Designing an antibody against TFB5

The target is subunit TFB5 of general transcription and DNA repair factor IIH, from Neocallimastigaceae.

Target sequence: MVKAQKGALIEVSDPTVKSVLLELDDEHHFIIKDLDETHVFVNSIAVDMIRDKLDKIMEDNTYKILEE

Starting antibody Fv: VH: QVQLVESGGNVVQPGRSLRLSCTASGFTFSDSQMHWVRQAPDKGLEWVAIIFRNVSKQFYADSVKGRFTISRDNSKDTLYLQMNSLRAEDTAVYYCAKDGDDYDIYTYMDVWGQGTTVTVSS VL: DIQMTQSPSTLSASVGDRVTITCRASQSIRYGLAWYQQKPGKAPKLLIYKASTLQSGVPSRFSGSGSGTEFTLTISGLQPDDFATYYCQQQKRLYTFGQGTKVEIK

The two are predicted to dock like this:
């Protein structure tokens, strides 16, 4: 049986928003992969924490979480 | 039992296009992220592209961005690499590789095909 | 972009030797490193992932260590089957392989 991969892709509106994610990652270590200027792949366990922290900092529609 | 088989390698002139295929068996293809990796003659490994299980998301090495397209057909358990505007430096053995299934180790390539050879020469 | 530098590029060793290969990242990749073995004319084979975890079926004479920017692959008690080229690979920022280390057995 092939194990399902458990990650989520975060798409941000621009590289400045991604810089905020990178700063959060320095403390919380949730990024599995840094993919390009507007995309990171994270452990799905961290999604709720990331959403909570970004919602306090960012305006609406600055990021989208895509579950894998 | 897990197996990947590449095909479609050929000798072509610069500026031409080529499409590689990779047929998968022995695992649930649709549940896996997939990669292309290449190796020029007597050179090291170079990562080329990844496609996530969500077929709308693909990422590329800078050396091929805009020229190569990775895609998949889950109904055929097949991965593709469309290579346009080929250059001499694209000459390599091209491997497809399966990403690992454990989210703690998404970045390792645990199963590789045997490769297909692309030669771009005048 | 994260560059991966391996050393040495080539080494010669005898059966039974302890061999160490080093991989350095241009910036911290924490534990996001894998080691692969490649024999001539064959596809690469995963040896070690997450810096130190041995892939299933890989002999225990292989071990990996390190974190951040400096990583090592060690072969304790080199065997004739270990003649190969070894590659490290980072996965923190897309994917980058080191240039490879060829191990030649005397």
């Amino acid at each position: 049986m092939v194990k399902a991969q458990k990650g989520a892709l975060i798409e941000v509106s621009d590289p400045t928003v991604k810089s905020v994610l990178l700063e959060l990652d320095d403390e919380h270590h949730f990024i599995i992969k840094d993919l390009d200027e507007t995309h990171v792949f994270v452990n799905s366990i961290a999604v709720d924490m990331i959403r909570d922290k970004l919602d306090k900092i960012m305006e609406d529609n600055t990021y989208k979480i895509l579950e894998e | 039992q897990v197996q990947l088989v590449e095909s479609g390698g050929n000798v072509v002139q610069p500026g031409r296009s080529l499409r590689l295929s990779c047929t998968a068996s022995g695992f649930t293809f649709s549940d896996s992220q997939m990669h292309w990796v290449r190796q020029a003659p007597d050179k090291g490994l170079e990562w080329v592209a990844i496609i996530f299980r969500n077929v709308s998301k693909q990422f590329y090495a800078d050396s091929v961005k805009g020229r190569f397209t990775i895609s998949r057909d889950n109904s055929k358990d097949t991965l593709y690499l469309q290579m346009n505007s080929l250059r001499a430096e694209d000459t390599a053995v091209y491997y497809c590789a399966k990403d690992g299934d454990d989210y703690d180790i998404y970045t390792y390539m645990d199963v590789w095909g045997q490769g297909t050879t692309v030669t771009v020469s005048s | 972009d994260i560059q991966m530098t391996q050393s040495p590029s080539t080494l010669s060793a005898s059966v039974g030797d302890r061999v160490t290969i080093t991989c350095r990242a241009s910036q911290s990749i924490r534990y996001g490193l894998a080691w692969y073995q490649q024999k001539p004319g064959k596809a690469p084979k995963l040896l070690i992932y997450k810096a130190s975890t041995l892939q299933s079926g890989v002999p225990s004479r292989f071990s990996g260590s390190g974190s951040g920017t400096e990583f090592t692959l060690t072969i304790s008690g080199l065997q004739p089957d270990d003649f190969a080229t070894y590659y490290c690979q980072q996965q923190k920022r897309l994917y980058t392989f080191g240039q490879g280390t060829k191990v030649e057995i005397k």

The site is mostly strand, including Leu9, Glu11, Ile32 through Asp36, His39 and Phe41, bordered by helical Asp25 and the C-terminal Glu68. Antibody residues are marked VH or VL and numbered sequentially along each chain; unmarked residues are the target's. Every structure and binding effect here comes from computer modelling, with nothing measured. Each candidate is built on and compared with the incumbent, the best design so far.

VH Ser32, in CDR-H1, has no steady contact with the target. Does changing serine 32 to tyrosine give a stronger partner? No, a predicted equivalent. The ring reaches Met1, but touching the chain's tip apparently adds little, and the starting design stays.

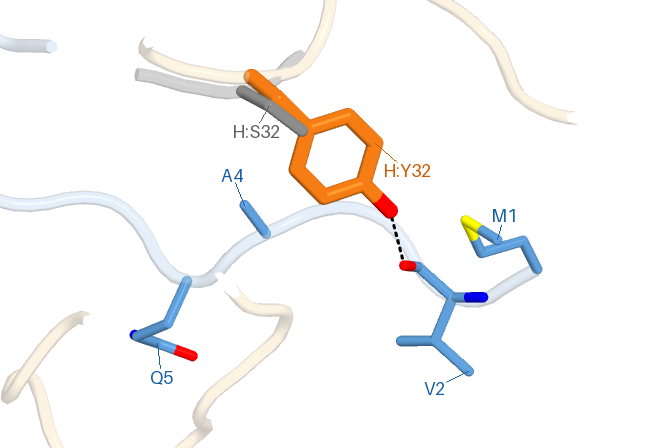
VH serine 32 to tyrosine near target Met1, Val2, Ala4 and Gln5, with the old side chain gray, the new one orange and the target blue. Throughout, dashed lines are the polar contacts of just the one model drawn; the description keeps to bonds found in a majority of the models.

VH Arg53 rests on Glu68 and hydrogen-bonds to its backbone, VH Asp99 has no steady contact, and VL Arg93 forms a salt bridge with Asp34. Would a candidate changing VH arginine 53 to tyrosine, VH aspartate 99 to arginine and VL arginine 93 to glutamine beat the incumbent? Probably not; it is predicted to fall far short, with no reliable placement on the target. Removing two positive charges near acidic residues may hurt, but the three changes cannot be separated.

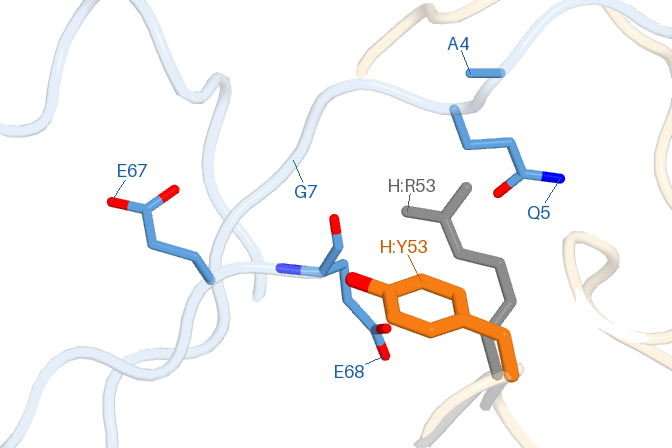
VH arginine 53 to tyrosine, overlaid on the earlier pose, near target Gln5, Glu67 and Glu68.

VH Phe59, in CDR-H2, lies against Leu35, Asp36 and His39. Is phenylalanine 59 to arginine a good idea for binding? A bad one: predicted binding drops sharply, and the model cannot settle on a complex. Although arginine could pair with Asp36, this spot seems to need a flat, nonpolar ring.

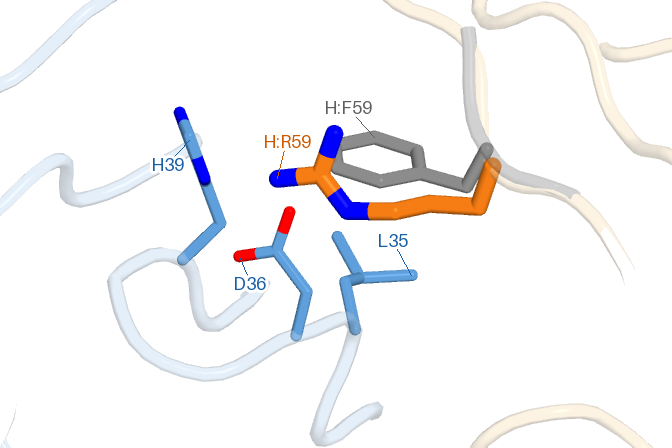
VH phenylalanine 59 to arginine, overlaid on the earlier pose, beside target Leu35, Asp36 and His39.

VH Gln33 only grazes Phe41 and Glu68. Is glutamine 33 to isoleucine beneficial, detrimental or neutral? Beneficial, by prediction, and this candidate becomes the incumbent. The isoleucine packs against Phe41, which likely prefers a hydrocarbon neighbour to a polar amide. The pose also shifts: Lys33 gains packing from VH Ile50 and VH Phe52 and a salt bridge with VH Asp99, while losing packing from VL Tyr95. A backbone hydrogen bond between VL Lys92 and Asp34 disappears.

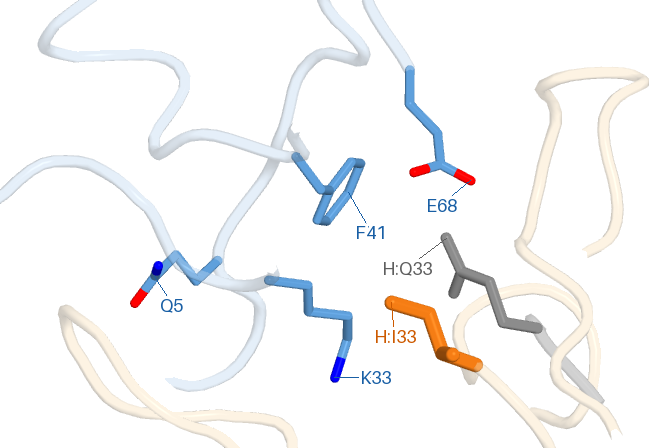
VH glutamine 33 to isoleucine among target Gln5, Lys33, Phe41 and Glu68.

VH Phe52 now touches Lys33, Leu35 and Phe41, VH Phe59 keeps its earlier partners, and VH Asp101 has no steady contact. Is it an upgrade or a downgrade to change VH phenylalanine 52 to tryptophan, phenylalanine 59 to tyrosine and aspartate 101 to lysine? A large predicted downgrade, leaving no trustworthy pose. Enlarging two buried rings may crowd the interface, though no single change can be blamed.

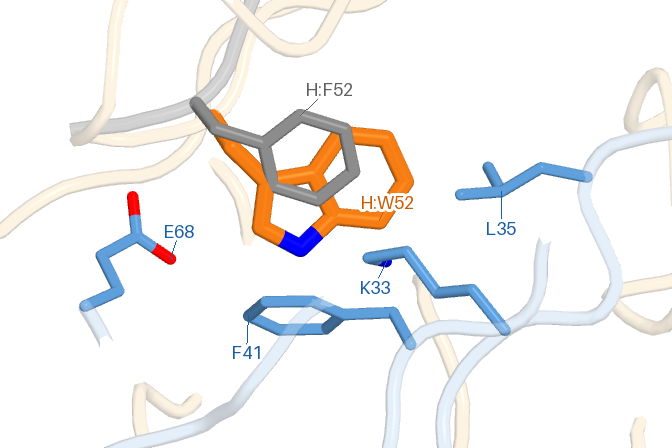
VH phenylalanine 52 to tryptophan, overlaid on the earlier pose, among target Lys33, Leu35, Phe41 and Glu68.

VL Gly32 has no steady contact, and VL Tyr95 now hydrogen-bonds to Lys33. VL Arg93 touches Asp36 and bridges to Asp34, but sits near the like-charged Lys18. Does changing VL glycine 32 to alanine, arginine 93 to lysine and tyrosine 95 to aspartate outperform the incumbent? Yes, it is predicted to, and all three are carried forward. VL Asp95 forms a salt bridge with Lys33, VL Lys93 packs against Asp34 without the Lys18 repulsion or the old bridge, and VL Lys92 regains its backbone bond. VL Ala32 makes no lasting contact. Better charge matching is a plausible reason, but the credit belongs to the set.

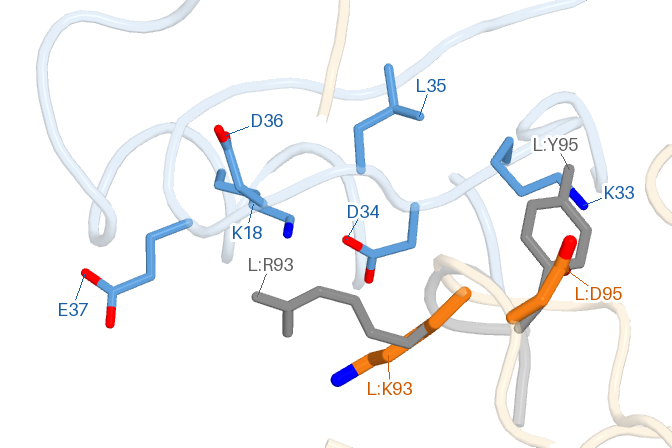
VL arginine 93 to lysine and tyrosine 95 to aspartate near target Lys18, Lys33, Asp34 and Asp36.

VH Ser32 still has no steady partner. On this incumbent, does serine 32 to tyrosine give a stronger partner? No, a weaker one in the model, so the serine stays. The tyrosine finds no lasting contact. CDR-H2 gains contacts with Glu68, while VH Lys57 leaves His39 and VH Tyr103 leaves Ile32. These shifts do not clearly explain the drop, but the same change can evidently fare differently on a different background.

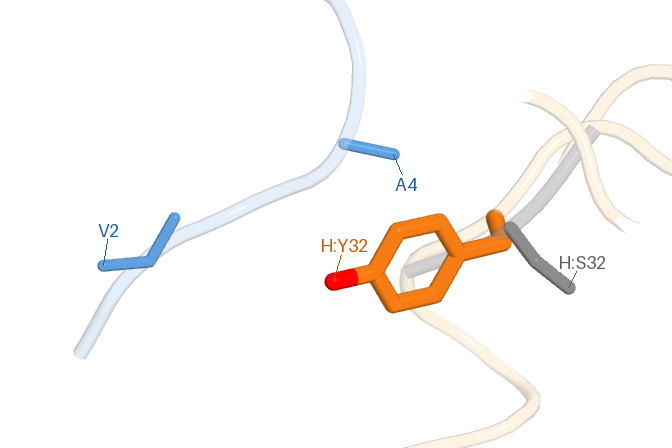
VH serine 32 to tyrosine near target Val2 and Ala4.

VH Ile33 sits against Phe41, VH Phe59 against Leu9, Leu35, Asp36 and His39, and VL Lys93 against Asp34. Would changing VH isoleucine 33 to phenylalanine, VH phenylalanine 59 to glycine and VL lysine 93 to histidine beat the incumbent? Probably not; predicted binding is far worse, with no dependable pose. Glycine presumably leaves a hole where the ring was, although the other changes may contribute.

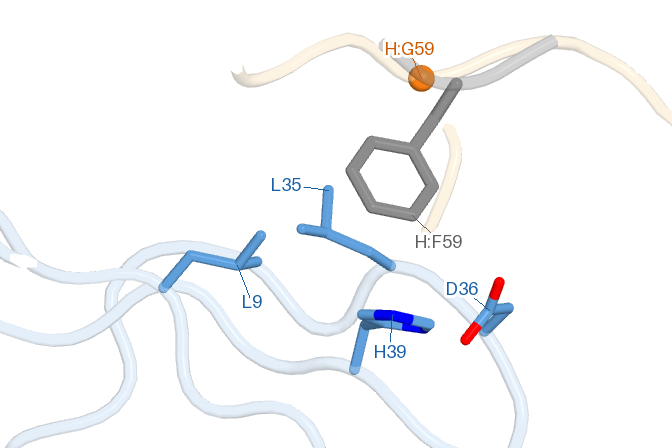
VH phenylalanine 59 to glycine, overlaid on the earlier pose, beside target Leu9, Leu35, Asp36 and His39.

VH Tyr106 leans on Ile32, VL Lys92 shares a backbone hydrogen bond with Asp34, and VL Lys93 packs against that same residue. Is it a good idea to change VH tyrosine 106 to valine, VL lysine 92 to tyrosine and VL lysine 93 to glutamate? A bad idea; modelled binding falls steeply. The valine reaches Phe41, and the new tyrosine keeps the backbone bond while touching Ile31 and Asp34. However, VL Glu93 puts a negative charge beside Asp34. That repulsion is a likely culprit, though it is not tested alone.

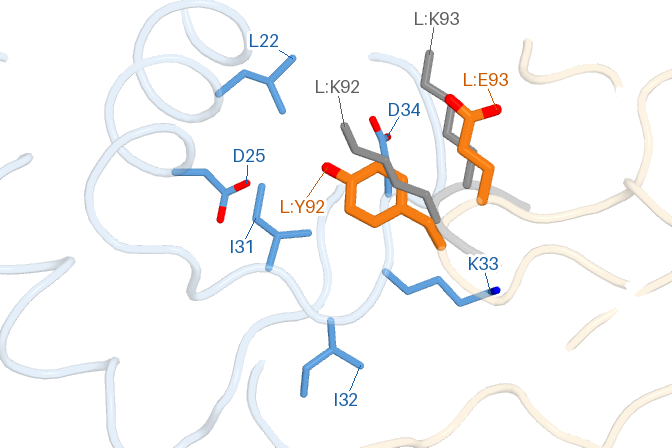
VL lysine 92 to tyrosine and lysine 93 to glutamate near target Asp25, Ile31, Lys33 and Asp34.

VL Leu94 bonds to the Asp34 backbone and packs against Leu35, VH Phe59 covers the patch around Leu35, and VH Tyr106 contacts Ile32. Which label fits VH phenylalanine 59 to tyrosine, VH tyrosine 106 to valine and VL leucine 94 to glutamate: beneficial, detrimental or neutral? Strongly detrimental, by prediction, and no convincing complex emerges. A hydroxyl and a carboxylate may both be unwelcome around the greasy Leu35, with the carboxylate also facing an acidic strand.

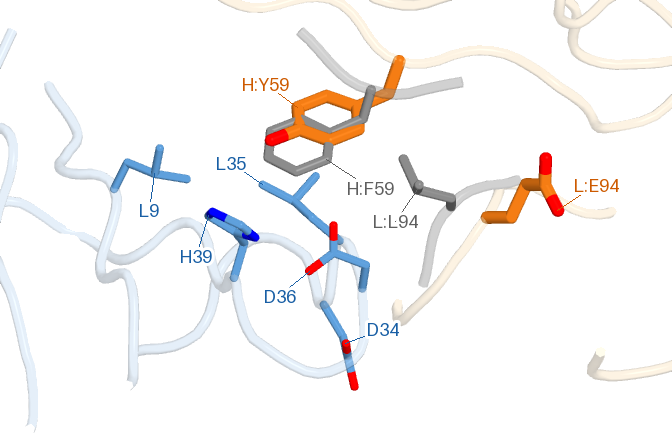
VH phenylalanine 59 to tyrosine and VL leucine 94 to glutamate near target Asp34, Leu35, Asp36 and His39.

VH Asp101, in CDR-H3, just brushes Gln5. Is aspartate 101 to histidine an upgrade or a downgrade? Neither; the model calls it a sideways move, and the aspartate stays. Histidine brushes Gln5 just as lightly, suggesting that this position lies at the fringe of the interface.

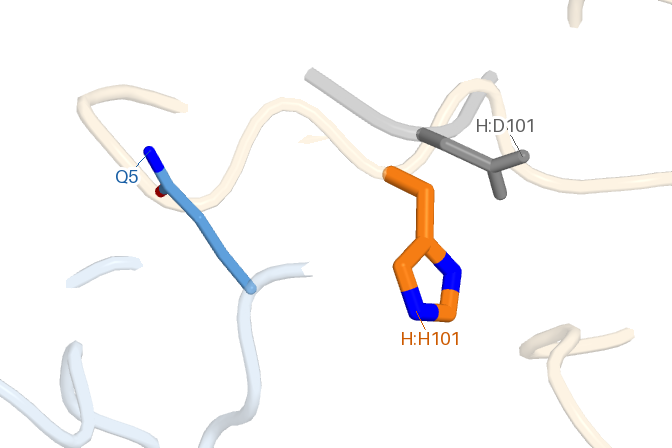
VH aspartate 101 to histidine beside target Gln5.

VH Phe52 nestles against Leu35 and Phe41. Does phenylalanine 52 to tyrosine outperform the incumbent? No, it is predicted to underperform badly, and its position on the target becomes uncertain. The only addition is a hydroxyl, so this nonpolar spot probably lacks the room or a hydrogen-bonding partner for it.

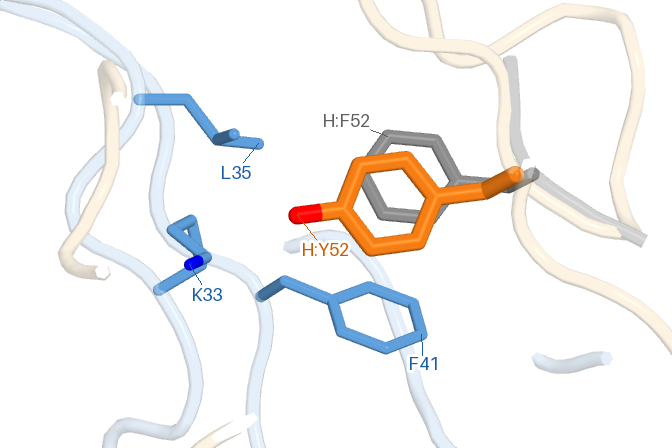
VH phenylalanine 52 to tyrosine, overlaid on the earlier pose, among target Lys33, Leu35 and Phe41.

VH Arg53 bonds to the Gln5 backbone and forms a salt bridge with Glu68, VL Ile29 has no steady contact, and VL Asp95 pairs with Lys33. Does changing VH arginine 53 to glycine, VL isoleucine 29 to valine and VL aspartate 95 to tyrosine give a stronger partner? No, a computed equivalent, so none is kept. Both salt bridges go, the tyrosine scarcely reaches Lys33, and the valine makes no lasting contact. Meanwhile VH Gly53, Asn54 and Val55 make backbone hydrogen bonds to Glu68, which may offset the losses.

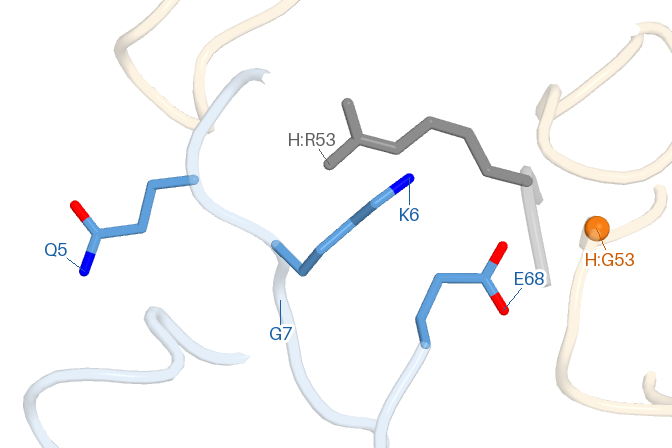
VH arginine 53 to glycine near target Gln5, Lys6 and Glu68.

VL Lys93 rests on Asp34. If lysine 93 to glycine were built, would it beat the incumbent? Probably not; they are predicted to be even, and the lysine stays. Glycine makes a backbone hydrogen bond to Lys33, so the side chain seems dispensable here. That fits the idea that glutamate's trouble is repulsion, more than the loss of lysine.

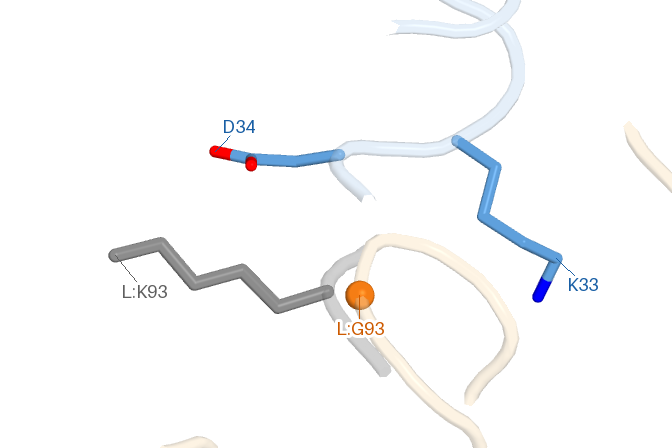
VL lysine 93 to glycine beside target Lys33 and Asp34.

VH Arg53 again holds Gln5 and Glu68, while VH Ser56 and VH Ile105 have no steady contacts. Is it a good idea to change VH arginine 53 to glycine, serine 56 to glycine and isoleucine 105 to glycine? A good idea: predicted affinity rises, and all three are kept. VH residues 53 to 55 again bond to Glu68 through backbone, and VH Phe52 packs against it. VH Gly105 grazes Ile32 and Asn43, while VH Gly56 has no steady partner. Glycines may let the loops settle around the target, but none is isolated, and VH Gly53 brings no net gain in its earlier company.

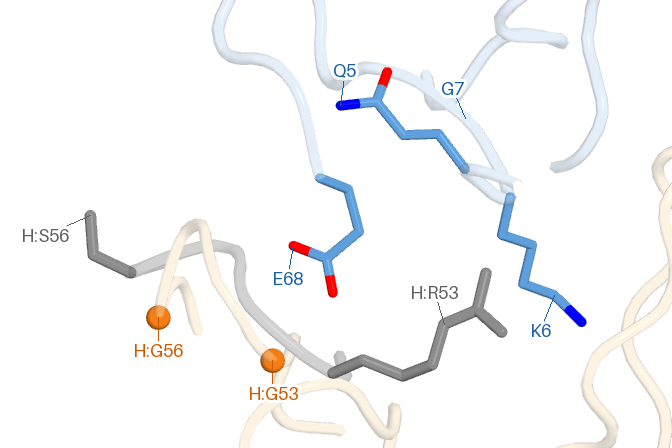
VH arginine 53 to glycine and serine 56 to glycine near target Gln5, Lys6 and Glu68.

That candidate is the best overall, with a confidently modelled interface and far better predicted binding than the start. It carries VH Ile33, Gly53, Gly56 and Gly105, with VL Ala32, Lys93 and Asp95.

Final design: VH: QVQLVESGGNVVQPGRSLRLSCTASGFTFSDSIMHWVRQAPDKGLEWVAIIFGNVGKQFYADSVKGRFTISRDNSKDTLYLQMNSLRAEDTAVYYCAKDGDDYDGYTYMDVWGQGTTVTVSS VL: DIQMTQSPSTLSASVGDRVTITCRASQSIRYALAWYQQKPGKAPKLLIYKASTLQSGVPSRFSGSGSGTEFTLTISGLQPDDFATYYCQQQKKLDTFGQGTKVEIK

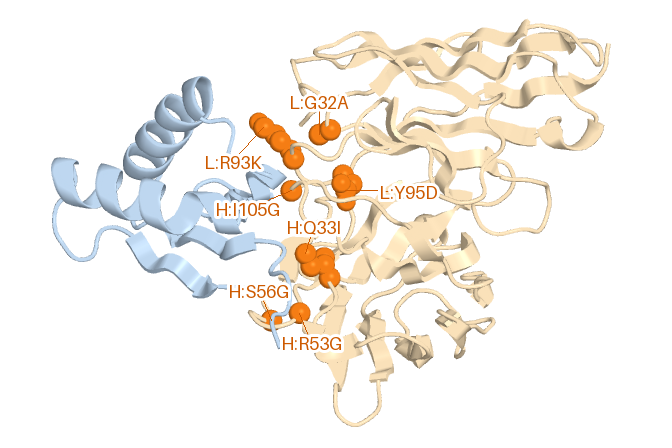
The final complex, with the target pale blue, the antibody pale orange and side chains that differ from the start as orange spheres.

The predictions favor a nonpolar core over Leu35 and Phe41: isoleucine at VH 33, phenylalanine at VH 52 and 59, and leucine at VL 94. Around it, they favor matched charges, with VH Lys57 at Glu11, VL Lys92 at Asp25 and VL Asp95 at Lys33, although that last bridge is not shown to be essential. Backbone hydrogen bonds hold both edges, from a glycine-containing CDR-H2 to Glu68 and from CDR-L3 to Lys33 and Asp34. The predictions argue against replacing either core phenylalanine, even with tyrosine, and, less certainly, against acidic side chains at VL 93 or 94. Larger side chains at the peripheral VH 32 and 101 bring no predicted gain.